# Fitting a minibinder to a pyruvate/ketoisovalerate oxidoreductase domain

A site that mixes nonpolar side chains, exposed backbone and charged groups poses a problem of balance: a binder must cover the greasy surface while compensating any polar group that it takes out of water. Our target, a pyruvate/ketoisovalerate oxidoreductase catalytic domain-containing protein, presents such a site to a helical minibinder of 79 residues. All structures and binding effects described here are computed rather than measured.

Target sequence: MKSMNLLVTGVGGQGVVLASDIIGETALAAGFDVKKTDTLGMAQRGGSVVSHVRLAEKVWSPLIKEGEADLLLAFEKLEAARWSHHLKPGAIVIINSYEQPPQSVSLGQEKYPTDKEIIAALKRRTDKIYFIDGNKRAKELGNVRTLNLFMLGCFAAFAPLEDKVWQESISRRMPENIREINLKAFEMGRKEIEGVRIGKS

Starting binder: MTEKQREILEEIVKSFLKQAKEEGKDIDKVINQVLVDAYQEVMDVLGSELSQEDKKFVLEVIDKLWKNKELVKKIYEEL

Each mutant is compared with the parent sequence, meaning the best design so far. Residues belong to the binder unless labelled as the target's.

## Y39→R and D63→T

Y39, in helix 2, lies against target L18 and P175 and hydrogen-bonds to the backbone of target R173. D63, in helix 3, bonds to the backbone of target E176, close to that residue's negative charge.

Computed binding goes down sharply, and no reliable complex emerges. Losing the aromatic ring is a plausible cause, but either mutation could be responsible.

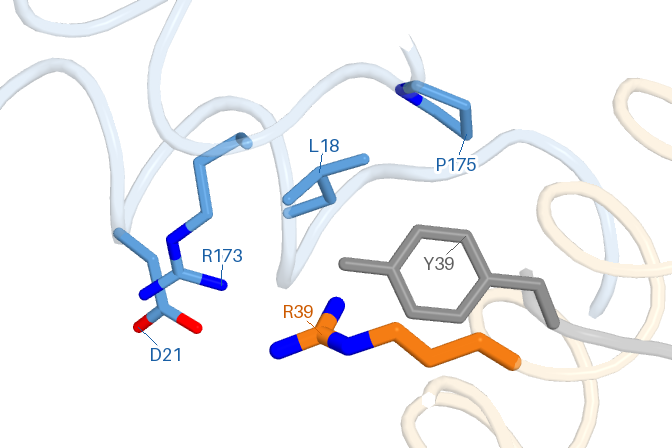
Y39→R beside target L18, D21, R173 and P175, with the old side chain gray, the new one orange and target residues blue. These views use one predicted model apiece and draw its polar contacts as dashes; a bond that most other predictions lack is treated as absent in the text.

## Q52→E and L59→V

Both positions lie in helix 3, where Q52 hydrogen-bonds to target R173 and L59 rests on target R173, M174 and P175.

The pair is predicted to be deleterious. The binder's placement becomes uncertain, so contacts cannot explain the loss.

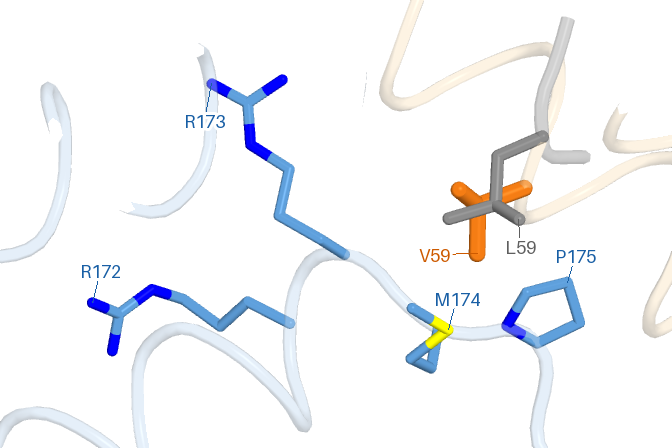
L59→V beside target R172, R173, M174 and P175.

## S48→A and W66→Q

S48, in helix 2, grazes target D38 and L40, while W66, in helix 3, leans on target N177.

Computed binding goes down. With no dependable model of the complex, the cost could lie with the lost hydroxyl, the replaced ring or both.

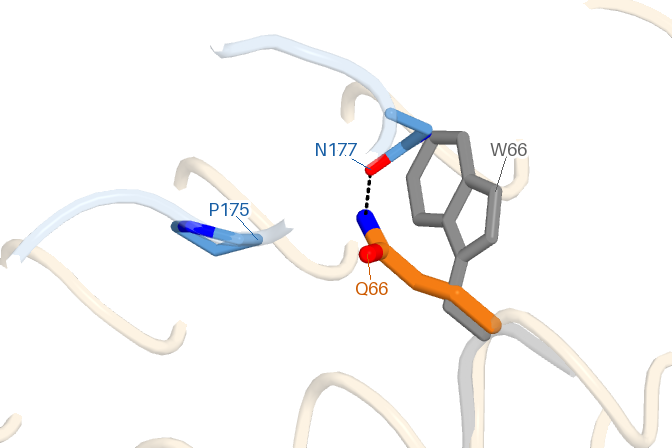
W66→Q near target P175 and N177.

## I62→W and W66→L

These mutations enlarge I62, which touches target P175, and shrink W66, which meets target N177 one helical turn away.

The predicted effect is deleterious, and the binding geometry is unresolved. Tryptophan may be too bulky at position 62, though its effect is not isolated.

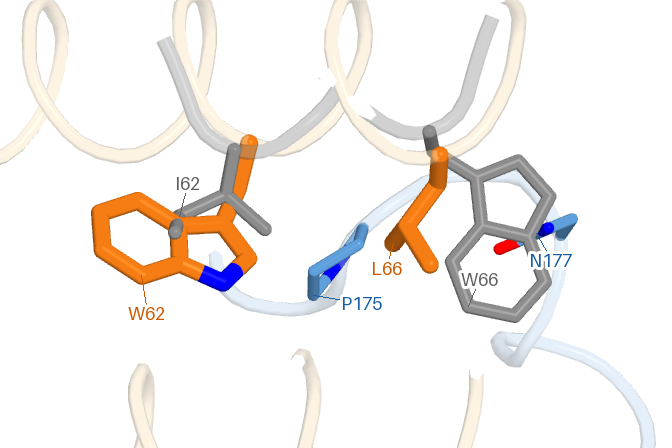
I62→W and W66→L near target P175 and N177.

## W66→S

Here W66 alone changes, trading its ring against target N177 for a small polar group.

The mutation is predicted to be neutral. S66 makes no lasting contact, but N32 gains a hydrogen bond to target N177. The ring therefore appears dispensable, which casts some suspicion on the accompanying mutations in the previous two mutants. The starting design remains the parent sequence.

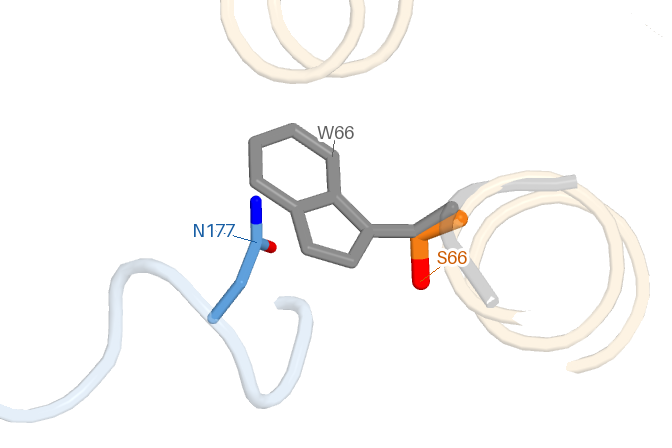
W66→S beside target N177.

## Q40→F and K56→D

Q40, in helix 2, touches target G15 and hydrogen-bonds to target N148 and the backbone of target G13. K56, in helix 3, has no stable partner on the target.

Computed binding goes up greatly. F40 nestles among target G15, L18, R145, N148, M174 and I178, and D56 forms salt bridges with target R172 and R173. Nonpolar burial and charge pairing together probably outweigh the lost hydrogen bonds, including some from D44 and Q52. Both mutations enter the parent sequence.

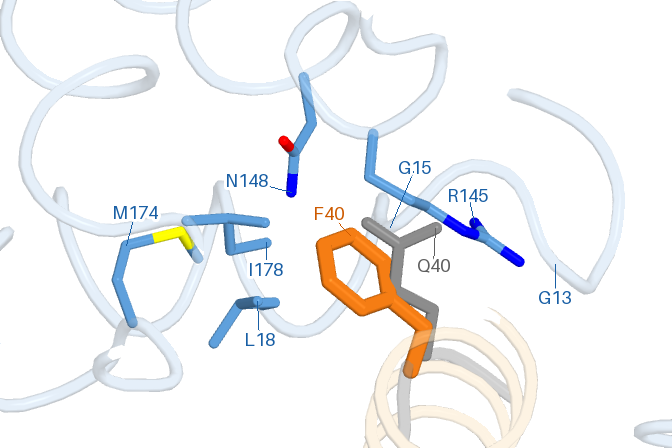
Q40→F among target G13, G15, L18, R145, N148, M174 and I178.

## K25→L and Q52→L

K25 sits in a loop without persistent target contact, and Q52 now rests against target R172.

Computed binding is essentially unchanged, and neither mutation is kept. L25 stays uninvolved, L52 meets target E25, and Q19 loses a hydrogen bond to target R45. Position 52 apparently does not require an amide.

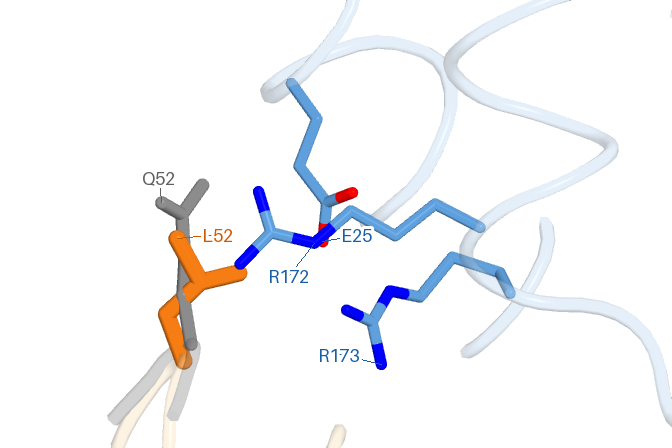
Q52→L near target E25, R172 and R173.

## F40→S

This mutation removes the ring lying among target L18, R145, M174, I178 and their neighbours.

It is predicted to be strongly deleterious, leaving no well-defined complex. As the only change, it shows how much the modelled interface depends on F40. Serine is presumably too small and polar to fill this pocket.

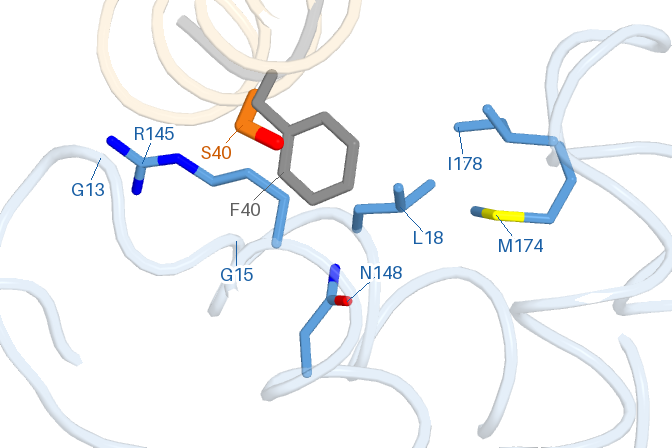
F40→S among target G15, L18, R145, N148, M174 and I178.

## V45→L and D63→N

V45, in helix 2, brushes target A43. D63 bonds to the backbone of target E176 despite their like charges.

Computed binding goes down. N63 preserves the bond without the repulsion, and L45 reaches target Q44, but S15, F16 and Q19 all lose hold of target R45. Those losses may outweigh the gains, although the contacts do not settle the cause.

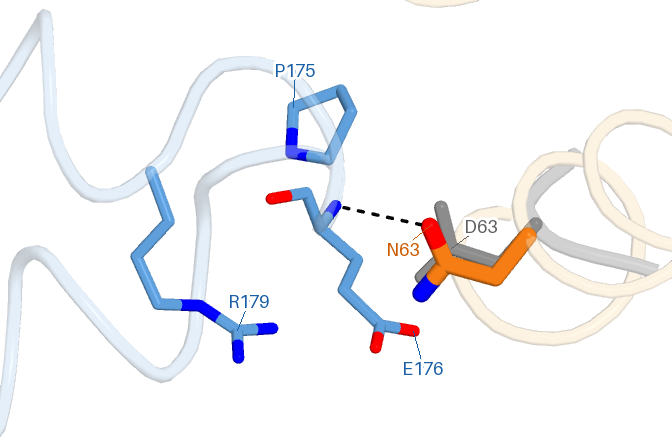
D63→N beside target P175, E176 and R179.

## F16→W and D44→Y

F16, in helix 1, lies against target R45, and D44, in helix 2, hydrogen-bonds to the backbone of target G13.

Computed binding falls steeply, and the mutant cannot be placed with confidence. Tyrosine may crowd the target's glycine-rich loop, but the larger ring at position 16 could also contribute.

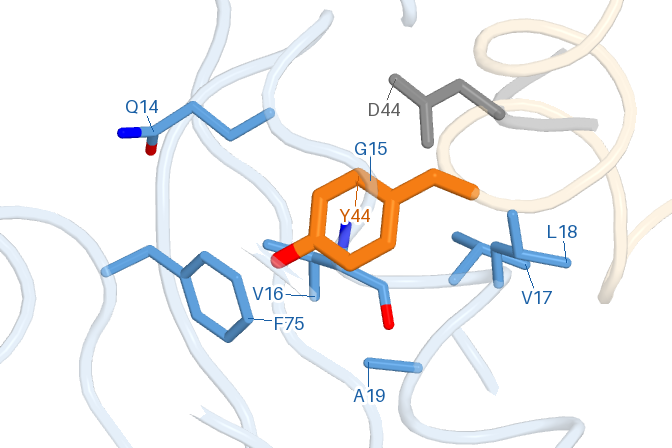
D44→Y, overlaid on the parent's pose, near target Q14, G15, V16, V17, L18, A19 and F75.

## L59→V

L59, which spans target R173, M174 and P175, is now shortened on its own.

The mutation is predicted to be beneficial and joins the parent sequence. V59 retains contact with target R173, while Q33 gains a hydrogen bond to target N143 and Q52 engages target E25 and R173. The smaller side chain may let the helices settle more favorably.

S15, F16 and Q19 again release target R45, so that loss need not be harmful. The earlier decline with Q52→E and L59→V may reflect the glutamate, though the parent sequence also differed.

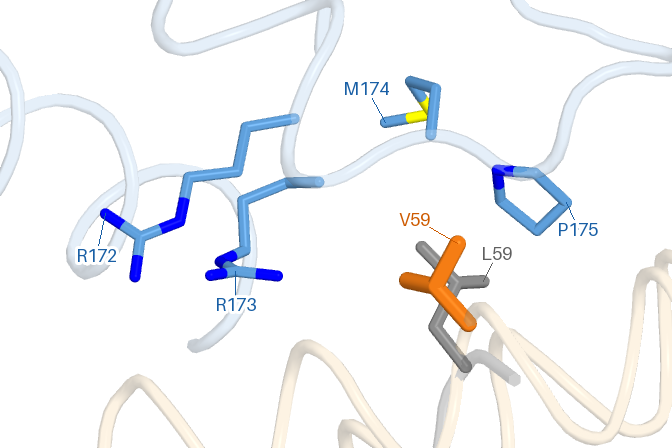
L59→V alongside target R172, R173, M174 and P175.

## K55→W

K55, in helix 3, forms a salt bridge with target D21 and lies along target R173.

Computed binding goes down markedly. W55 touches target L18, D21 and R173 and bonds to the backbone of the last, yet the salt bridge is gone, as is the bond from S48 to target D38. Covering a carboxylate while removing its countercharge probably costs more than the added packing returns.

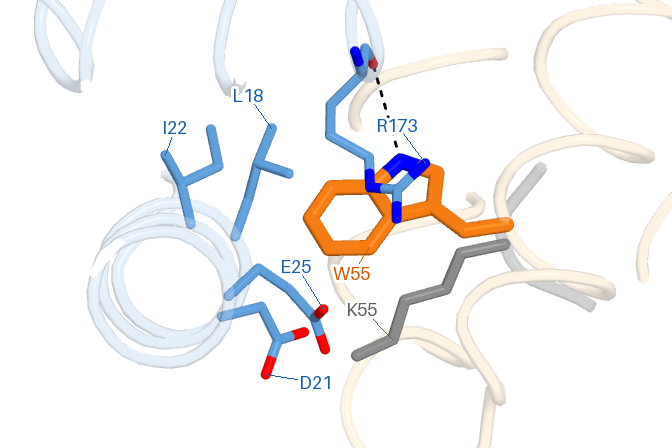
K55→W among target L18, D21, I22, E25 and R173.

## Q52→D and I62→D

Q52 touches target E25 and hydrogen-bonds to target R172 and, through its own backbone, to target R173. I62 covers target P175.

Together the mutations are predicted to be deleterious. D52 gains a salt bridge with target R173 but sits near the like charge of target E25, while D62 presses a carboxylate against the nonpolar proline. Either mismatch could account for the decline.

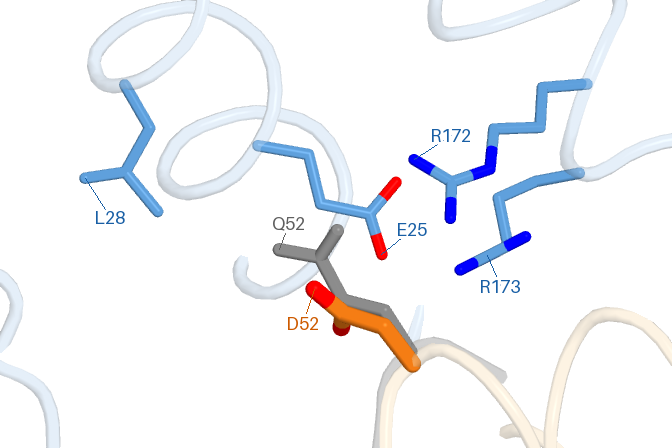
Q52→D near target E25, L28, R172 and R173.

## F40→L and K55→F

F40 fills the space between target L18, R145, M174 and I178, and K55 pairs with target D21.

This mutant shows a large drop in computed binding and has no trustworthy bound arrangement. The result fits the earlier single mutants, which suggest a need for bulk at position 40 and positive charge at position 55.

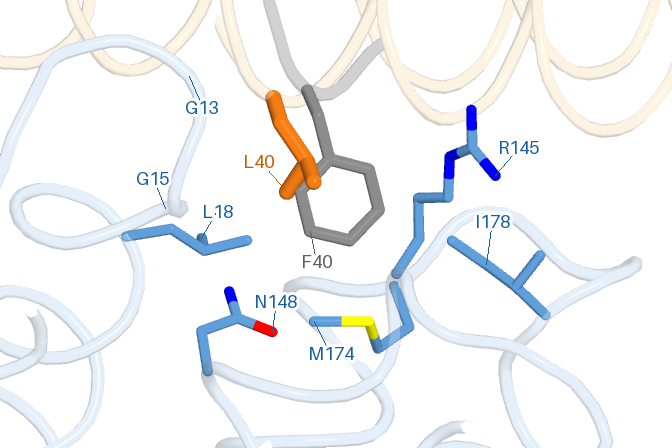
F40→L among target G15, L18, R145, N148, M174 and I178.

## G47→I and I62→F

G47, in helix 2, only skims target V17 and D21, while I62 sits on target P175.

Computed binding goes up, and both mutations pass into the parent sequence. I47 fits against target V17, L18 and D21, F62 keeps the proline contact, and Y39 reaches target I178. Isoleucine probably fills a gap left by glycine, and aromatic rings often stack well on proline, but the contributions cannot be separated.

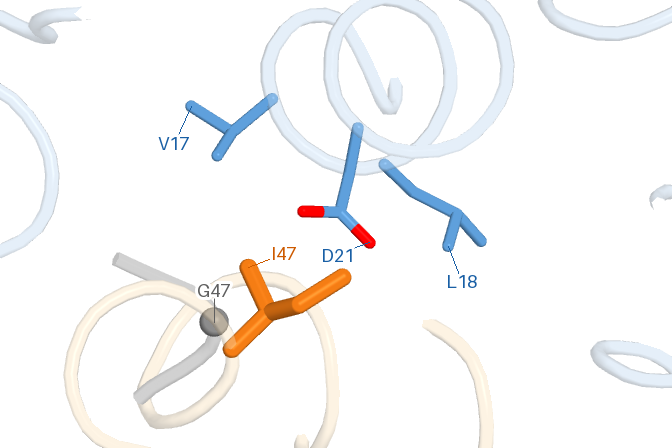
G47→I beside target V17, L18 and D21.

## D56→Y

D56 forms salt bridges with target R172 and R173, and tyrosine removes its charge.

The predicted effect is neutral, so D56 stays. Y56 lies against target E25, R172 and R173 and hydrogen-bonds to the first two, apparently compensating for the lost charge pairing.

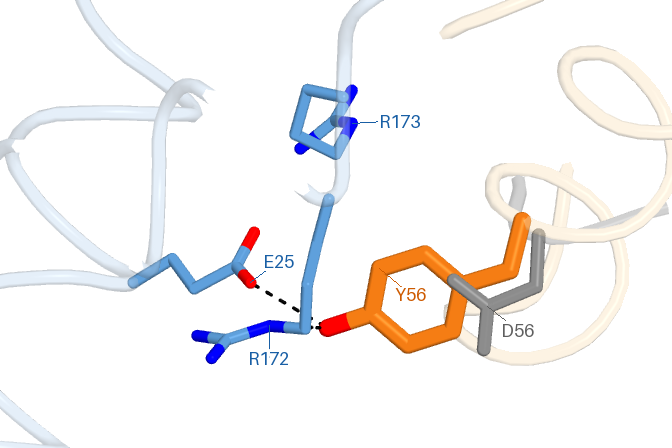
D56→Y near target E25, R172 and R173.

## The design with Q40→F, G47→I, K56→D, L59→V and I62→F

The best design of the series carries these five mutations. Its computed binding is far better than that of the starting design, and its interface is modelled with confidence.

Final binder: MTEKQREILEEIVKSFLKQAKEEGKDIDKVINQVLVDAYFEVMDVLISELSQEDKDFVVEVFDKLWKNKELVKKIYEEL

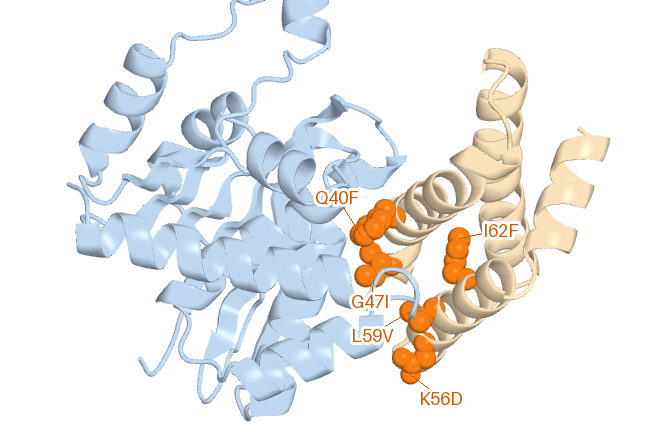
The final complex, with the target pale blue, the binder pale orange and side chains that differ from the start as orange spheres.

## What the target asks of a binder

The predictions favor a nonpolar core on helix 2. The clearest requirement is a large hydrophobic residue at position 40, with phenylalanine the best tried, between target L18, R145, M174 and I178. Y39 and I47 extend this core, and on helix 3 a compact V59 and a nonpolar F62 cover target P175. Support for Y39, I47 and F62 comes only from paired mutations.

Around the core, the predictions favor complementary charge, especially K55 facing target D21 and E25. D37 and E41, never varied here, pair with target R145 and R45 respectively. Position 56 accepts aspartate or tyrosine against target R172 and R173, position 52 tolerates leucine, and position 66 tolerates serine.

The changes to avoid most are a small polar residue at position 40 and an aromatic ring in place of K55. Less certainly, the predictions also disfavor acids at positions 52 and 62, arginine at position 39 and a bulky ring at position 44 beside the target's glycine-rich loop.